The target is a bacterial SnoaL-like domain-containing protein.

Target sequence: MQVPVPGYPSNTGVMMSNPTSAADLLKRSLDTFLAKDMRGWADLCAEDVVAEFPFAPEGSPSRFEGREALYEYLRGYPDLIDVKEIPTLKIYPTDDENTAIAEWSVTGSVLTNGNPYNMRYATFVTFRDGQIINYREYWNPQVFLNALSGQSF

Starting binder sequence: GEEREELERQLQTAKALFLYSEQNYKFAQRQYKKNPGDPKKREEYAQMTKDQKEKKAQFKREIEELERQLQ

This is the structural model for those sequences.
Amino acid sequence: MQVPVPGYPSNTGVMMSNPTSAADLLKRSLDTFLAKDMRGWADLCAEDVVAEFPFAPEGSPSRFEGREALYEYLRGYPDLIDVKEIPTLKIYPTDDENTAIAEWSVTGSVLTNGNPYNMRYATFVTFRDGQIINYREYWNPQVFLNALSGQSF
Amino acid sequence: GEEREELERQLQTAKALFLYSEQNYKFAQRQYKKNPGDPKKREEYAQMTKDQKEKKAQFKREIEELERQLQ
Repeated sequence: MQVPVPGYPSNTGVMMSNPTSAADLLKRSLDTFLAKDMRGWADLCAEDVVAEFPFAPEGSPSRFEGREALYEYLRGYPDLIDVKEIPTLKIYPTDDENTAIAEWSVTGSVLTNGNPYNMRYATFVTFRDGQIINYREYWNPQVFLNALSGQSF
Repeated sequence: GEEREELERQLQTAKALFLYSEQNYKFAQRQYKKNPGDPKKREEYAQMTKDQKEKKAQFKREIEELERQLQ
């Protein structure tokens, strides 16, 4: 029996304060993201979290200090992009038990124009006491801008 | 025809870019207001506000021109 290649499995648990590893916490963050629960995603973060998107388009926000600043920005994402599936996810543990790296992807569409949206990510996450304290995520800004514009730059 | 369909596609694109710029603009303004005692952060967010305001205006003009062409 072959296992289908489904979207990323949902975490159905309600206990956000019970992580067992950096990889488990990373999976939980992707579950909230896929559910479009940006408040729930932010609540996985420590109050003093630092998030960085080093390849964000020029002039756009690329560094967020504090959970509430991060939430305030992320709450608008589902109004732009309807993420439907996370078709790929590979999580790499590191020598630091509190740090994990993920390669993952999304498929979906841009809400305003219907264009397909397909993005690949590399994400570095560090945890402290069951909360995200550092979140650094690389993605191709040209793919994002092309999806919004429908043009290749 | 094909020309009208192309203009409608361009209009939807400009609207998407306007929305993205508007969200960035609102974020920058809020962060400026929330950091009254931090001159470095206020300068950073003021610059971002200016940049995103210019992008919003650019896409707004594109929307208006395209809407004019579609009438």

All structures, contacts and effects on binding described here come from computational prediction rather than measurement.

## Candidate 1: position 16

Given A to L at position 16, the variant is expected to fall short of the starting design in binding the target. A16, on the binder's first helix, nestles against target T112 and L148. With leucine there, the complex cannot be modelled with confidence, so the new contacts are unknown. The space may be too tight for a large side chain.

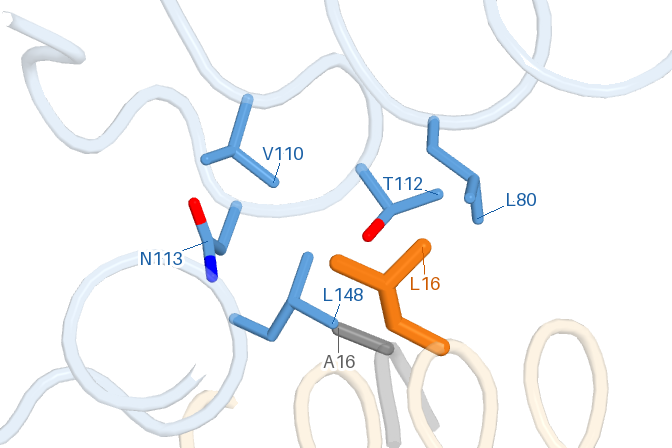
A to L at position 16 near target T112 and L148, with the old side chain in gray, the new one in orange and target residues in blue. Here and below, any dashes link polar atoms that lie close in one sampled model; the discussion ignores those that don't recur across predictions.

## Candidate 2: position 16

A to T at position 16 seems to enhance predicted affinity. Threonine keeps alanine's contact with target L148 and forms a hydrogen bond with target T112. A compact side chain with a hydroxyl plausibly suits this partly polar site. The candidate becomes the baseline.

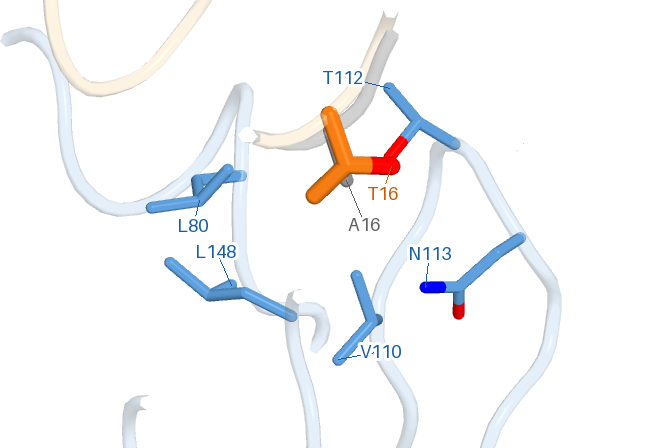
A to T at position 16, with target T112, N113 and L148.

## Candidate 3: position 12

With Q to G at position 12, the binder's modelled hold on the target is about unchanged. In this baseline, Q12 of the first helix only grazes target N113, and glycine makes similarly faint contact with T112 and N113. Elsewhere, binder N24 gains a hydrogen bond to target Y73, and binder R30 is no longer close to the like-charged target R75, without evident benefit. The baseline keeps Q12.

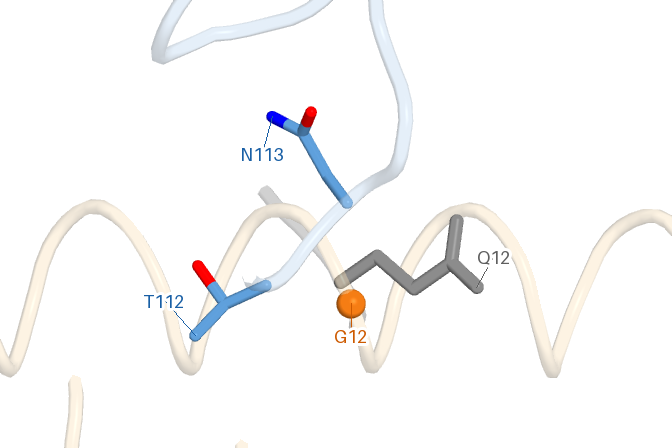
Q to G at position 12, with target T112 and N113.

## Candidate 4: positions 16 and 22

Changing T to G at position 16 and E to D at position 22 is predicted to be neutral for binding. Glycine gives up the hydrogen bond to target T112 and only brushes L80, T112 and L148. Neither acid at binder position 22 steadily touches the target. New contacts from binder Y20 to target P57 and from binder Q23 to target L80 may offset the loss. Neither mutation is kept.

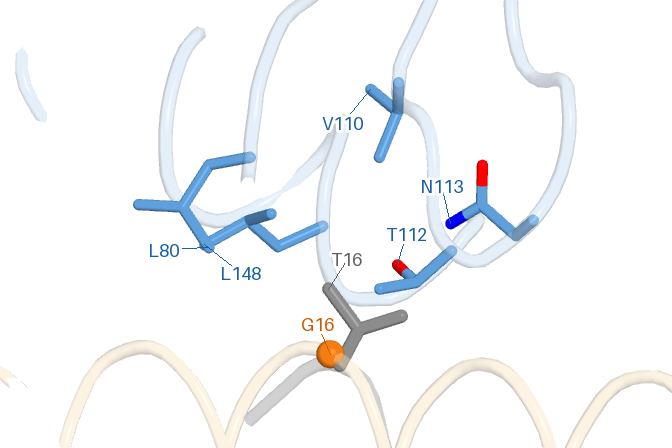
T to G at position 16, with target L80, T112 and L148.

## Candidate 5: positions 23 and 34

Given Q to M at position 23 and K to R at position 34, the variant is expected to surpass the baseline in binding. Both sit on the first helix. Q23 hydrogen-bonds to the backbone of target G76, whereas methionine lies against both G76 and Y73, a surface that plausibly suits a flexible, nonpolar chain. K34 hardly reaches target E72, but arginine forms a salt bridge with it. Binder N24 also gains contact with target S60 and a hydrogen bond to Y73. Neither mutation can be credited alone, and both enter the baseline.

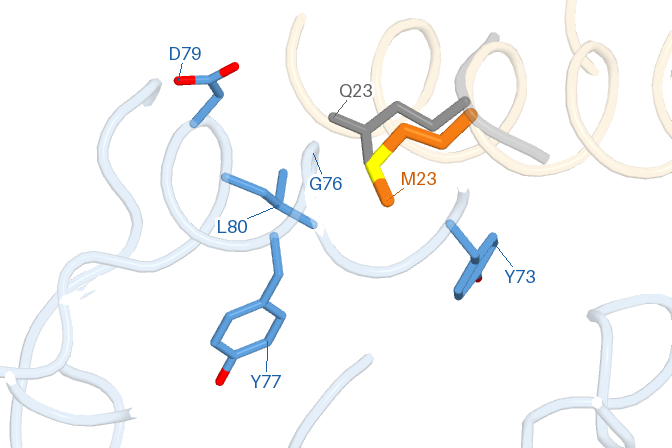
Q to M at position 23, with target Y73, G76 and L80.

## Candidate 6: position 8

E to Q at position 8 seems to leave predicted affinity intact. Neither residue, early in the binder's first helix, makes steady contact with the target, which probably explains why removing the charge matters little. The baseline keeps E8.

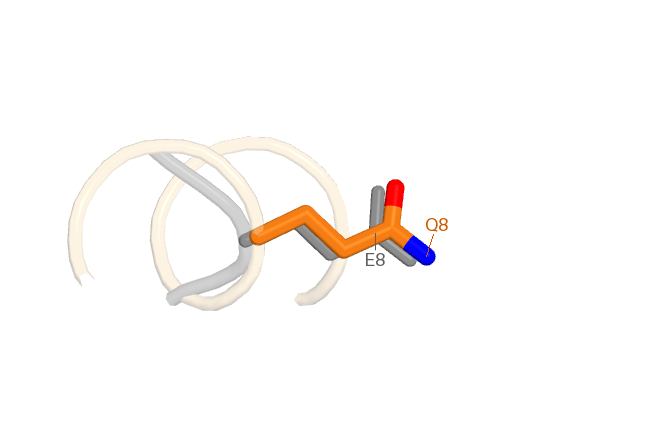
E to Q at position 8, with no target residue close enough to be drawn.

## Candidate 7: position 13

With T to V at position 13, the computed hold on the target is essentially the same. T13 rests against target S149 and hydrogen-bonds to its backbone. Valine, similar in shape but lacking the hydroxyl, keeps only the packing, while binder T16 gains a hydrogen bond to target N113. The bond to S149 appears dispensable, or compensated. T13 stays.

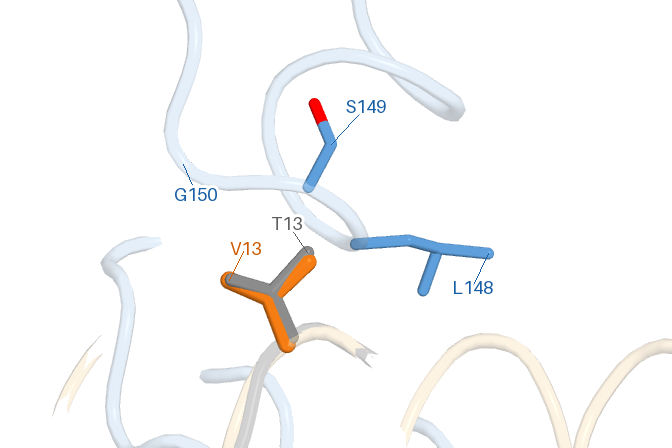
T to V at position 13, with target L148 and S149.

## Candidate 8: position 31

The change from Q to R at position 31 is predicted to hurt binding badly. Q31, on the first helix, just skims target A69. Arginine presses against A69 and adds a salt bridge to target E72, while binder N24 loses its packing with target S60. These contacts do not readily explain so large a drop, although binder R30 and R34 already pair with E72 and another arginine may crowd them. The mutation is dropped.

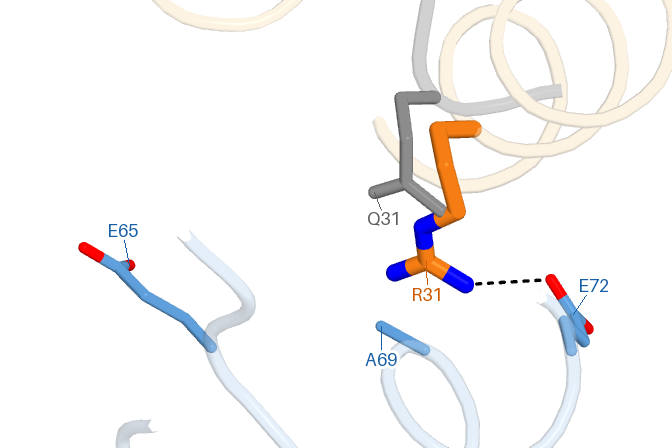
Q to R at position 31, with target E65, A69 and E72.

## Candidate 9: positions 20 and 23

Given Y to I at position 20 and M to F at position 23, the variant is expected to fall far short of the baseline in binding. Isoleucine still meets target F144 and L148 but cannot make tyrosine's hydrogen bond to target S60. Phenylalanine covers target Y73 and G76, as methionine does. Binder L17 also loses target L148, and binder N24 loses target P61. The missing hydroxyl, the rigid ring at 23, or both could be responsible. Neither mutation is kept.

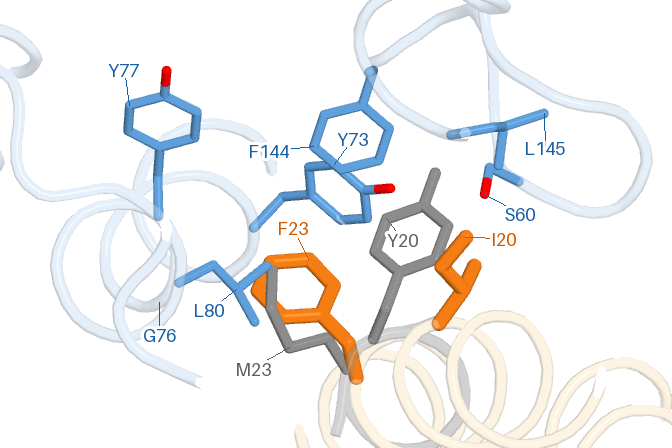
Y to I at position 20 and M to F at position 23, with target S60, Y73, G76 and F144.

## Candidate 10: position 52

Q to E at position 52 seems to diminish predicted affinity sharply. Q52, on the binder's second helix, hydrogen-bonds to the backbone of G59 in a target loop, and glutamate is left with only a faint touch there. A charged carboxylate cannot donate a hydrogen bond as an amide can, and target E58 may also repel it. Binder L19 and N24 lose their packing with target L80 and S60, respectively. Q52 stays.

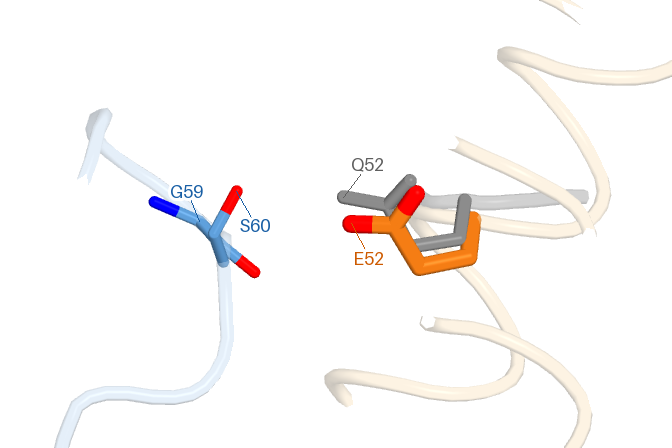
Q to E at position 52, with target G59 and S60.

## Candidate 11: position 20

With Y to H at position 20, the modelled hold on the target is much weaker. Histidine retains contact with target F144 and L148 but, like isoleucine, misses the hydrogen bond to S60. Binder L19 loses target L80 and binder N24 loses target P61, though binder T16 gains a hydrogen bond to target N113. This single mutation suggests that tyrosine's reach and hydroxyl matter. The baseline keeps Y20.

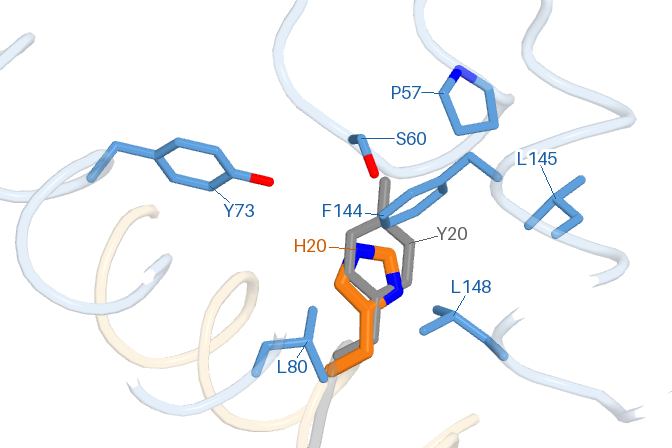
Y to H at position 20, with target S60, F144 and L148.

## Candidate 12: position 12

The change from Q to G at position 12, now alongside M23 and R34, is predicted to help binding. Here Q12 leans on target N113, while glycine only lightly touches T112 and N113. Binder T16 gains contact with target V110 and a backbone hydrogen bond to T112, so removing the side chain may let the helix settle closer to this loop. The same mutation is neutral in candidate 3, so its value seems to depend on context. G12 joins the baseline.

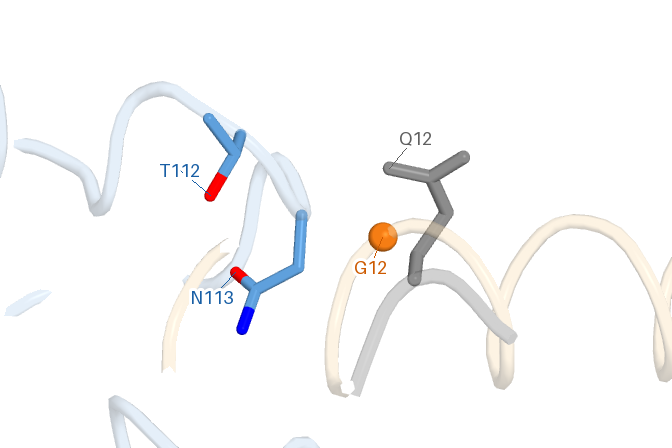
Q to G at position 12, with target T112 and N113.

## Candidate 13: position 39

Given P to K at position 39, the variant is expected to roughly equal the baseline in binding. Neither residue at this spot on the binder's second helix has lasting contact with the target, so the added charge has no evident partner. P39 stays.

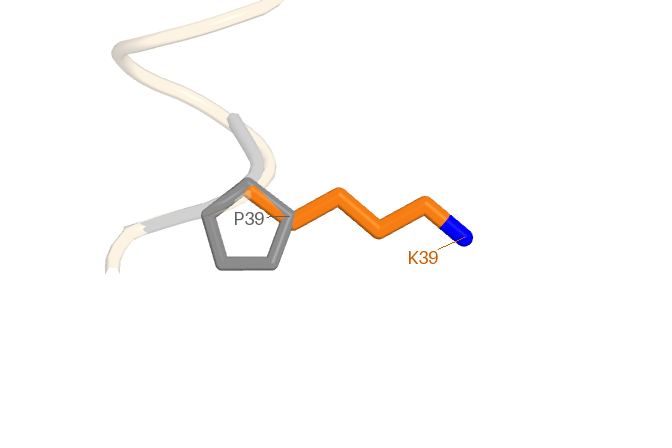
P to K at position 39, with no target residue close enough to be drawn.

## Candidate 14: position 23

M to Y at position 23 seems to diminish predicted affinity greatly. Tyrosine keeps methionine's contacts with target Y73 and G76 and adds hydrogen bonds to the backbone of Y73 and Y77, but the binder shifts on the target. Binder T16 trades its V110 contact and backbone bond to T112 for contacts with target L145 and S149, including a hydrogen bond, and binder T13 loses S149. The bulky ring probably fits only by displacing the helix. M23 stays.

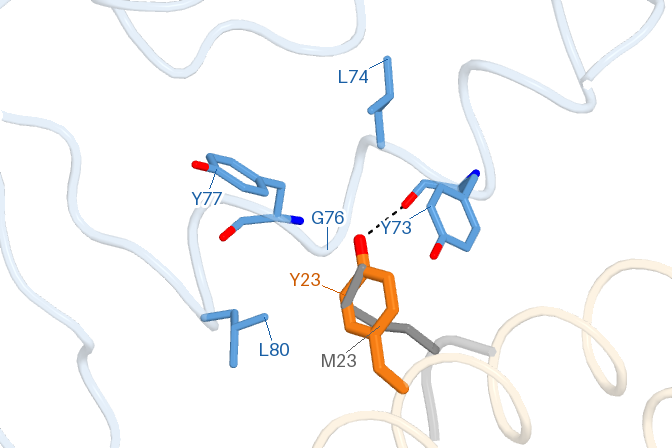
M to Y at position 23, with target Y73, G76 and Y77.

## Candidate 15: positions 23 and 27

With M to Y at position 23 and F to Y at position 27, the computed hold on the target is far weaker. Y23 makes the same contacts as before. Binder F27 sits among target P61, F64 and Y73; tyrosine leaves P61, reaches A69 and E72, and hydrogen-bonds to the A69 backbone.

Binder R34 gains packing with target E72, but R30 nears the like-charged target R75. Binder T16 again loses V110 and its backbone bond to T112, and binder L17 loses target L148. Since Y23 alone fares poorly, this shows only that Y27 does not rescue it. Neither is kept.

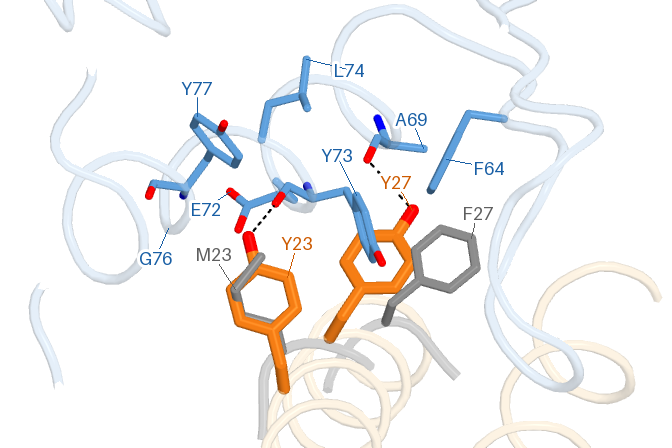
M to Y at position 23 and F to Y at position 27, with target F64, A69, Y73 and G76.

## Candidate 16: position 16

The change from T to A at position 16 is predicted to help binding. Alanine loses threonine's side-chain hydrogen bond to target T112 and its contact with V110, but keeps L148 and the backbone bond to T112. The contacts alone do not explain the gain. This reverses the preference in candidate 2, perhaps because with G12 the helix sits close enough to favor a smaller residue. A16 enters the baseline.

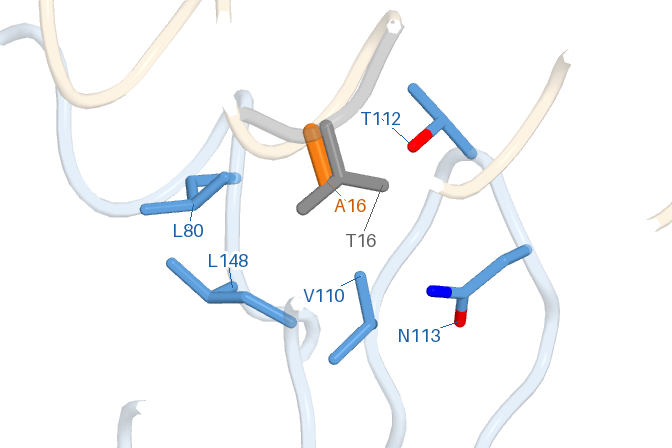
T to A at position 16, with target V110, T112 and L148.

## The resulting design

Candidate 16 is the best design overall, with a confidently modelled interface and predicted binding far better than the start. It differs from the starting binder by G12, M23 and R34.

Final binder sequence: GEEREELERQLGTAKALFLYSEMNYKFAQRQYKRNPGDPKKREEYAQMTKDQKEKKAQFKREIEELERQLQ

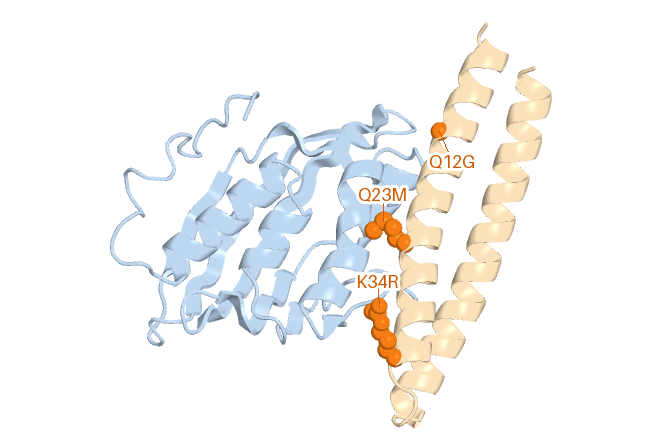
The final complex, with the target in pale blue, the binder in pale orange and side chains that differ from the start as orange spheres.

## What this target wants

The predictions favor a binder whose first helix presents small residues to the target's T112 loop, ideally G12 with A16. They favor tyrosine at 20, spanning target F144, L148 and S60, and flexible methionine at 23 against target Y73 and G76, adopted together with R34. On the second helix, they favor the Q52 amide bonding to the target G59 backbone.

Other binder residues support the modelled interface without being tested individually: L17 against target L148, N24 bonding to S60 and Y73, F27 among P61, F64 and Y73, and M48 against S60 and P61. Binder R30 and R34 pair with target E72, and K41 with E65. Binder positions 8, 13, 22 and 39 tolerate the substitutions tried.

The predictions argue against leucine at 16, shorter replacements for Y20, tyrosine and possibly other rings at 23, arginine at 31 and glutamate at 52. An added hydrogen bond or salt bridge can accompany weaker predicted binding when other contacts are lost, and a mutation's value can change as the rest of the binder changes.